# Side-chain replacements in a minibinder against a Streptomyces DUF3558 protein

The starting design was a helical minibinder of 63 residues, modelled against a DUF3558 domain-containing protein from Streptomyces.

Target sequence: MMTGTPGKRSAVSVRGAALLAAALISLPGCSDQKTFEVSELCGTKADPALVAPFLPEGEELKVDDSLTEPGQPRCKVYVDGTLHLYLRGDIVEADFDPLKATERSMRRLGHPAPADIGDGATVADHGAMTVRACTYQGEKRQYVLDLDGVDRPQDTAERRRALEEFLRSQLPVAMEAEGCRP

Starting binder sequence: MDIYEIVIELIEILMEFYKDNEEAQIFAEDVKEYLEESKEKGETLSKSEYKFLMNQLFDYLDM

Predicted structure:
């Protein structure tokens, strides 16, 4: 179907744009399982090496941004119908404390601990949230970036490191994409 | 009825419709406890802060 023509047109959520997610074509007679390289999360660039730890091998990758609103990206990544990554962004008032407001739910994600990401962060066993101040449309605000419900890699210490590395790398890219300038 | 009371009532109505969604029920209680603590301290949340919390709840309903 999409053979030999990678890359120049793929964004699943963009109105009026004919962008397509890059996918590898499996040859017949090989394993039905693929390793997915994800270089874009719902219209925003992503480092495939930092996304890969969260995803299993599988037959089909689906990226769903149908709940995305301006300043509120909502990006779900499924493999074979199972959700593996839910990346969320929000722009909130500068004097709000999203880490405090969600600390009960972060405790349920397992052993929350502060991390040196953005202006503050909490990393738990199955998710993480970071915040950073910005100027948005001429006003002081802050950006909130989080991942929820993450179960891979299976080793908890590895998973926590993957969450930290991803959020640290993705935060500035996500902020730039929404116009939330530090 | 102020915005705090409206949001609490909305959360309660939504959770009646989603009684079988344990994760959403738990998160809704977390949100209500946070909102109650904020009100007891005399803190006023902005519209965008209420929206942030409600969107987090809706994300659980979509999962």

The binder's second helix lay along a helical stretch of the target, with its Asp30 paired with target Arg108 and its Glu33 and Glu37 with target Arg104. The third helix reached across the target's strands. There, binder Phe52 nestled among target Asp90, Val92, Phe96, Pro98, Thr102 and Val144, while binder Asp59 and Asp62 met a basic patch formed by Arg74, Lys76 and Arg88.

All structures and outcomes here were computed, and no experiment has confirmed them. Each variant was compared with the current lead, the best design up to that point.

## 1. Isoleucine in place of Glu49

With isoleucine at position 49, in the binder's third helix, the modelled interaction got weaker. Glu49 had rested against target Phe96, close to the like charge of target Asp95. Isoleucine kept the Phe96 contact and removed the repulsion, so the contacts alone did not explain the decline. A branched, nonpolar side chain may have been ill suited to this partly acidic surface.

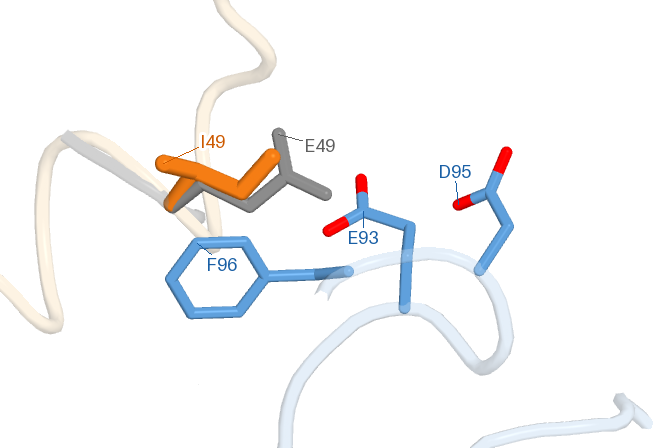
Isoleucine in place of Glu49 near target Glu93, Asp95 and Phe96, with the old side chain gray, the new one orange and target residues blue. Each close-up shows one of several predicted models, with close polar atoms joined by dashes; the discussion ignores those that don't recur across predictions.

## 2. Aspartate in place of Glu33

Aspartate in place of Glu33, in the second helix, left predicted affinity about the same. The glutamate had both leaned on target Arg104 and formed a salt bridge with it. The shorter aspartate still touched the arginine but lost the bridge, which apparently contributed little. The lead kept Glu33.

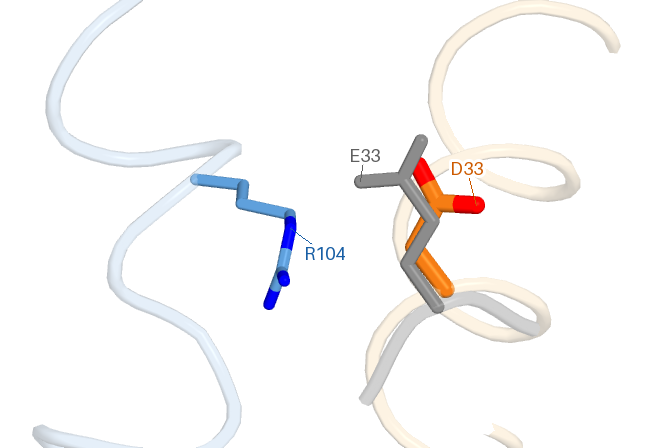
Aspartate in place of Glu33, beside target Arg104.

## 3. Valine in place of Leu57

The variant with valine in place of Leu57 ranked about level with the current lead and was not adopted. Neither side chain at this third-helix position made a lasting contact with the target, so the smaller one had little to disturb at the interface.

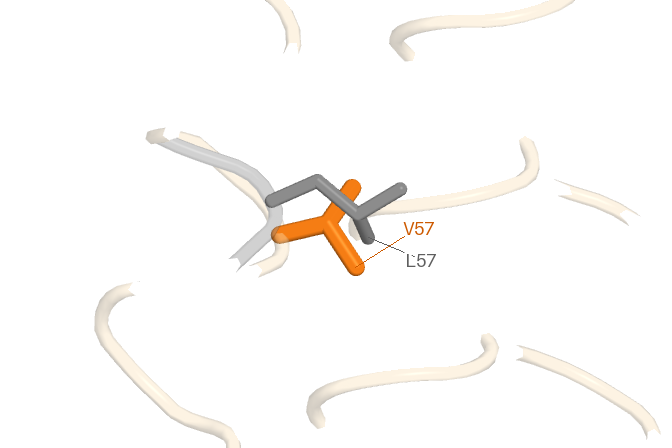
Valine in place of Leu57, with no target residue near enough to be drawn.

## 4. Leucine in place of Tyr34

Putting leucine in place of Tyr34 made the modelled interface deteriorate. From the second helix, the tyrosine had spread across target Phe96, Lys100 and Ala101, whereas leucine reached only Ala101. Binder Ser48 newly settled against target Glu93, but that did not compensate. The broad ring probably covered this surface in a way the smaller side chain could not.

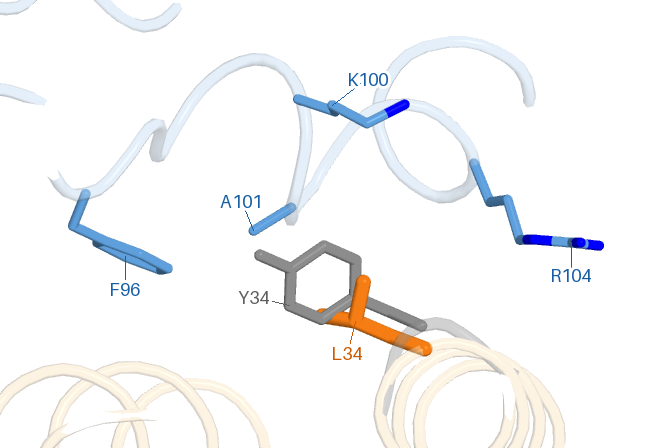
Leucine in place of Tyr34, with target Phe96, Lys100, Ala101 and Arg104.

## 5. Glutamate in place of Asp59

Predicted affinity decreased sharply with glutamate in place of Asp59. This third-helix aspartate had fitted against target Arg74, Tyr86 and Arg88, forming salt bridges to the arginines and a hydrogen bond to the tyrosine. Glutamate preserved those polar links but no longer sat snugly against Arg88, and binder Asp62 lost touch with target Leu67. The charge was unchanged, so the extra methylene group was the likely problem.

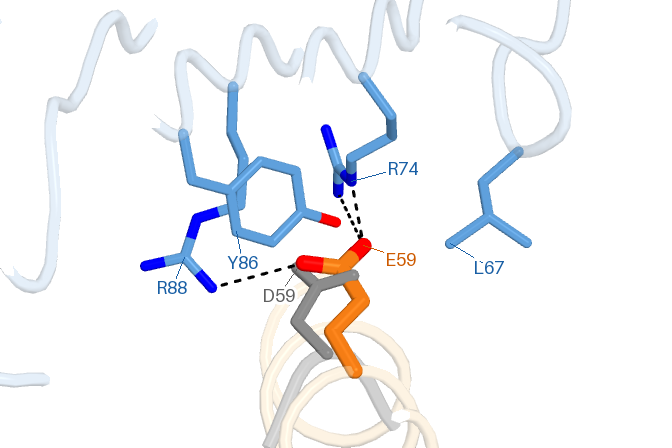
Glutamate in place of Asp59, among target Leu67, Arg74, Tyr86 and Arg88.

## 6. Arginine in place of Glu37

The variant carrying arginine in place of Glu37 was expected to be a much weaker binder. The second-helix glutamate had formed a salt bridge with target Arg104, while arginine found no stable partner. Farther away, binder Asn55 lost its hydrogen bond to target Gln72, and binder Asp62 parted from target Leu67. Reversing the charge plausibly turned attraction to Arg104 into repulsion.

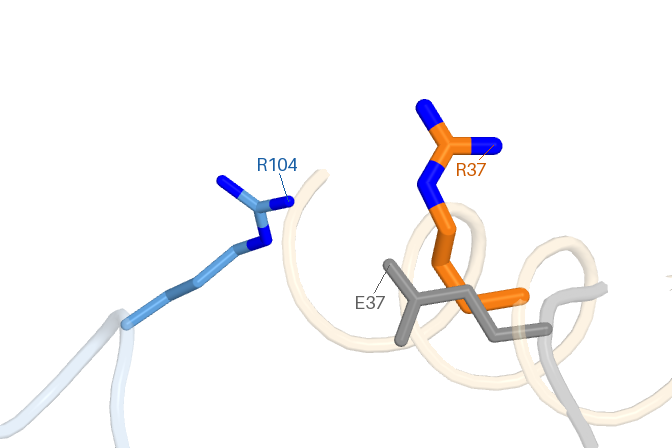
Arginine in place of Glu37, shown with target Arg104.

## 7. Alanine in place of Glu33

Alanine in place of Glu33 made no appreciable difference to the modelled interaction, and the lead stood. Like aspartate, it stayed in contact with target Arg104 without a salt bridge. Even the negative charge therefore seemed dispensable here, perhaps because binder Glu37 also paired with that arginine.

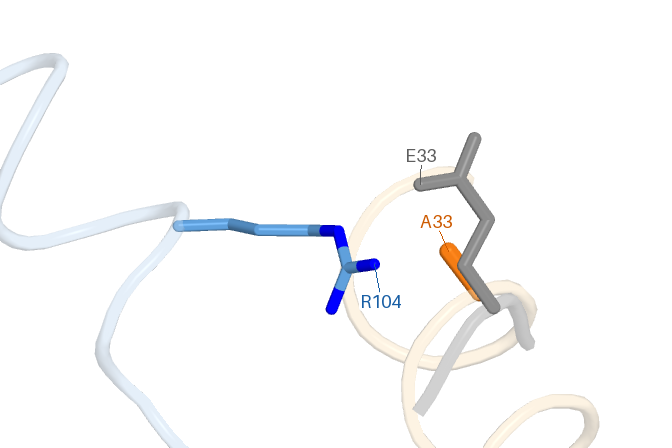
Alanine in place of Glu33, next to target Arg104.

## 8. Glutamine in place of Glu37

With glutamine in place of Glu37, the design ranked worse. Glutamine has nearly the shape of glutamate but no charge, and it gave up the salt bridge to target Arg104 without forming a lasting contact of its own. Neutralizing this position cost less than reversing it, as expected if the charge mattered. The acids facing Arg104 were thus not equivalent: Glu33 could be spared, but Glu37 could not.

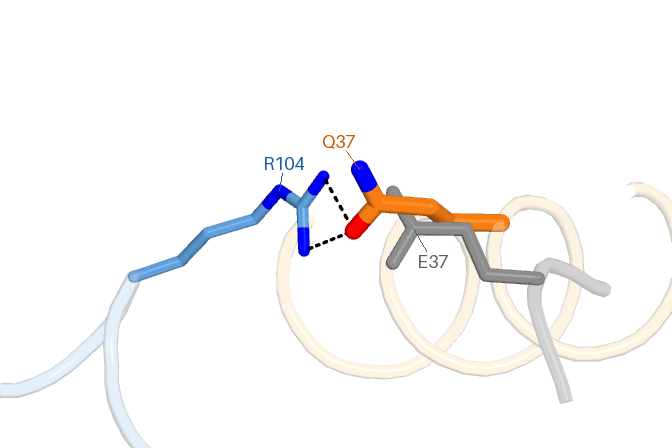
Glutamine in place of Glu37, shown with target Arg104.

## 9. Glutamate in place of Tyr34

The modelled interface deteriorated severely with glutamate in place of Tyr34. The new side chain abandoned the tyrosine's contacts with target Phe96, Lys100 and Ala101, and instead lay against target Arg104 in a salt bridge. Binder Gln56 also lost its hydrogen bond to target Arg88. Another acid near Arg104 was evidently a poor trade for aromatic coverage, and it fared worse than leucine, which had retained part of that footprint.

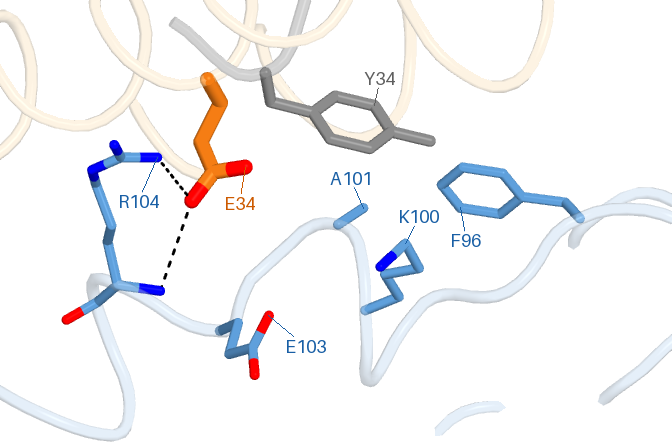
Glutamate in place of Tyr34, with target Phe96, Lys100, Ala101, Glu103 and Arg104.

## 10. Glutamine in place of Glu49

Predicted affinity increased with glutamine in place of Glu49, and this variant became the current lead. Glutamine kept the contact with target Phe96 while removing the negative charge near target Asp95. Isoleucine had done both as well, yet ranked worse, so relief of repulsion could not be the whole explanation. Glutamine probably succeeded because it also preserved the length and polarity of glutamate.

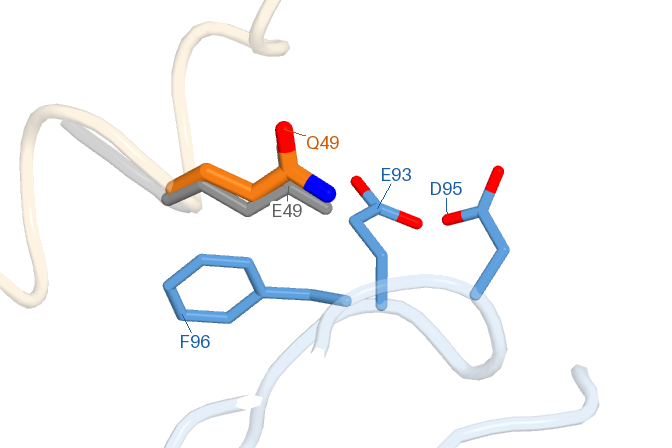
Glutamine in place of Glu49, near target Glu93, Asp95 and Phe96.

## 11. Glutamate in place of Asp59

Introduced into the lead carrying Gln49, glutamate in place of Asp59 made the modelled interaction much weaker. The salt bridges and the hydrogen bond to target Tyr86 again survived, while the close fit against target Arg88 did not. Elsewhere, binder Glu33 no longer leaned on target Arg104, and hydrogen bonds from binder Asn55 to target Gln72 and from binder Tyr60 to target Asp148 disappeared. The longer side chain may have shifted how the whole binder sat.

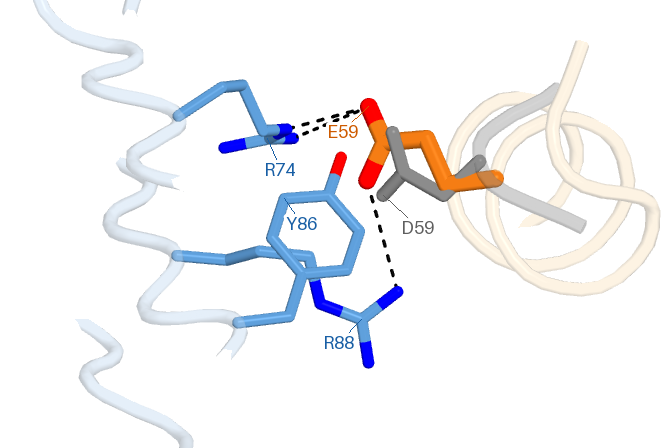
Glutamate in place of Asp59, among target Arg74, Tyr86 and Arg88.

## 12. Threonine in place of Asp2

Threonine in place of Asp2 left the ranking essentially unchanged and was not carried forward. This position lay in the loop at the binder's amino terminus, where neither residue engaged the target. Removing a charge away from the interface had no evident effect.

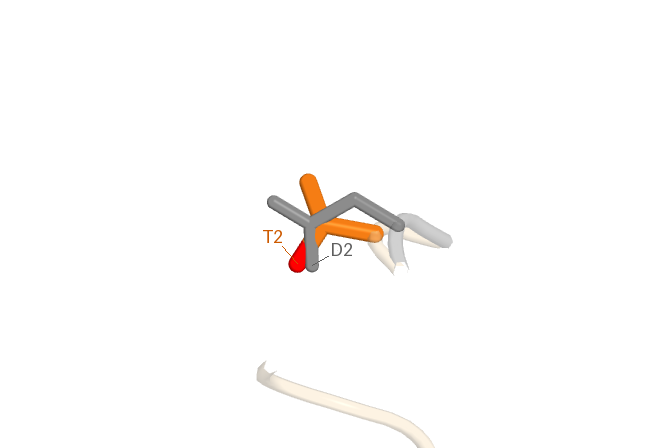
Threonine in place of Asp2, with no target residue close enough to show.

## 13. Glycine in place of Asp59

The design with glycine in place of Asp59 ranked far worse. Without a side chain, the position lost its salt bridges to target Arg74 and Arg88 and its hydrogen bond to Tyr86, and merely grazed Lys76 and Tyr86. A new contact between binder Asp30 and target Arg108 did not make up for this. Glycine may also have loosened the helix. Together with the glutamate variants, this suggested that the site needed both an acid and the right reach.

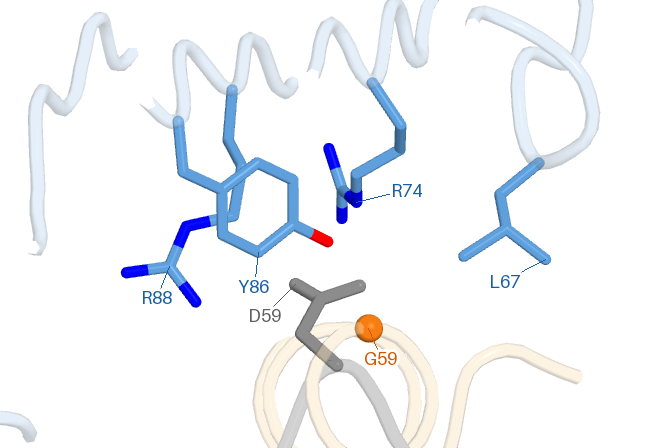
Glycine in place of Asp59, with target Leu67, Arg74, Tyr86 and Arg88.

## 14. Phenylalanine in place of Tyr60

The modelled interface improved with phenylalanine in place of Tyr60, making this variant the current lead, with Gln49 retained. Removing the hydroxyl eliminated a hydrogen bond from the third helix to target Asp148, and the remaining ring had no persistent target contact. Binder Asp30 came to rest against target Arg108 and binder Gln56 against target Thr102, while binder Asp62 left target Leu67. The local contacts did not explain the gain, though releasing the hydrogen bond may have let the binder settle more favorably.

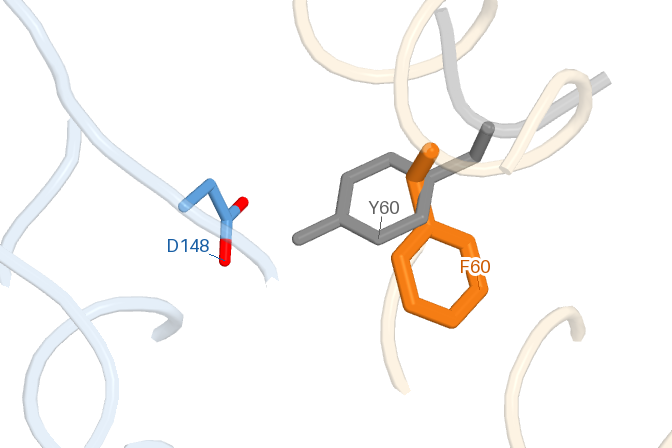
Phenylalanine in place of Tyr60, shown with target Asp148.

## 15. Glutamate in place of Asp59

In the lead carrying Gln49 and Phe60, glutamate in place of Asp59 caused a steep fall in predicted affinity. As before, it held the polar links but lost the snug contact with target Arg88. Target Arg108 lost binder Ile26 and Asp30, salt bridge included, and met binder Phe27 instead. Binder Asp30 moved against target Ser105, and binder Leu53 against target Ala101. These distant changes differed between backgrounds, whereas the poorer fit at Arg88 recurred, making it the likelier common cause.

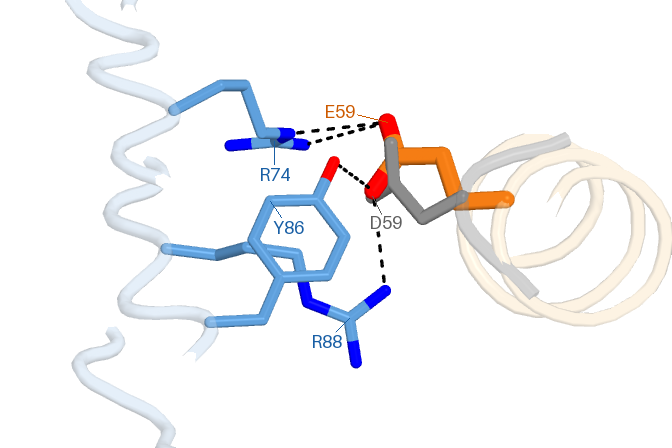
Glutamate in place of Asp59, beside target Arg74, Tyr86 and Arg88.

## 16. Arginine in place of Gln56

Arginine in place of Gln56 gave a design expected to be a far weaker binder, so the lead kept its glutamine. That third-helix residue had rested on target Thr102. Arginine maintained the contact and added a salt bridge to target Asp146, but it also brought a positive charge close to target Arg88. Repulsion or crowding beside this partner of binder Asp59 probably outweighed the new bridge.

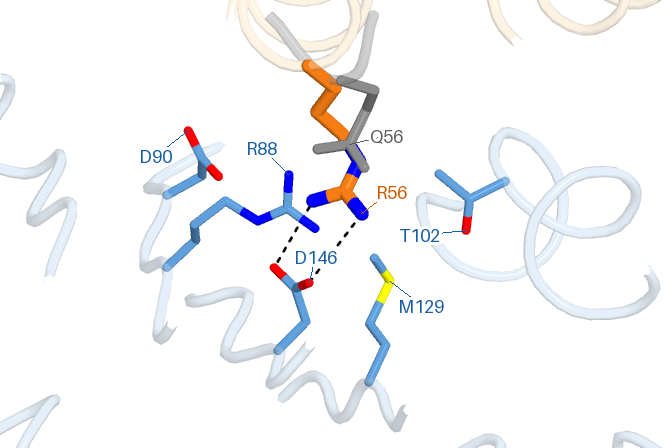
Arginine in place of Gln56, among target Arg88, Asp90, Thr102, Met129 and Asp146.

## The final design and what the target wants

The best design overall carried glutamine in place of Glu49 and phenylalanine in place of Tyr60. It ranked far better than the starting design, and its interface was predicted with confidence.

Final binder sequence: MDIYEIVIELIEILMEFYKDNEEAQIFAEDVKEYLEESKEKGETLSKSQYKFLMNQLFDFLDM

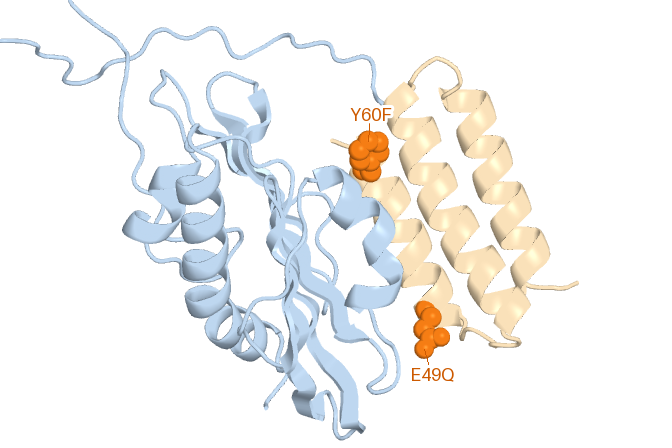
The whole final complex, with the target pale blue, the binder pale orange and the side chains that differ from the start as orange spheres.

The predictions favored acids facing the target's arginines, above all aspartate at binder position 59 against Arg74, Tyr86 and Arg88, and glutamate at position 37 against Arg104. Tyrosine was preferred at position 34, although in the final model it touched only target Ala101. Neutral, polar glutamine suited position 49 beside target Glu93 and Phe96, and phenylalanine outranked tyrosine at position 60. Binder positions 2, 33 and 57 tolerated the replacements tried.

Binder Phe52 stayed in its largely nonpolar pocket, and binder Asp30 and Asp62 paired with target Arg108 and Lys76. These looked like important supports, but no variant tested them.

The predictions argued against lengthening or removing the side chain of binder Asp59, neutralizing Glu37, trading the ring of Tyr34 for leucine or an acid, and using isoleucine at position 49. They also disfavored positive charge at binder positions 37 and 56, near the target's arginines, even where it brought a new salt bridge.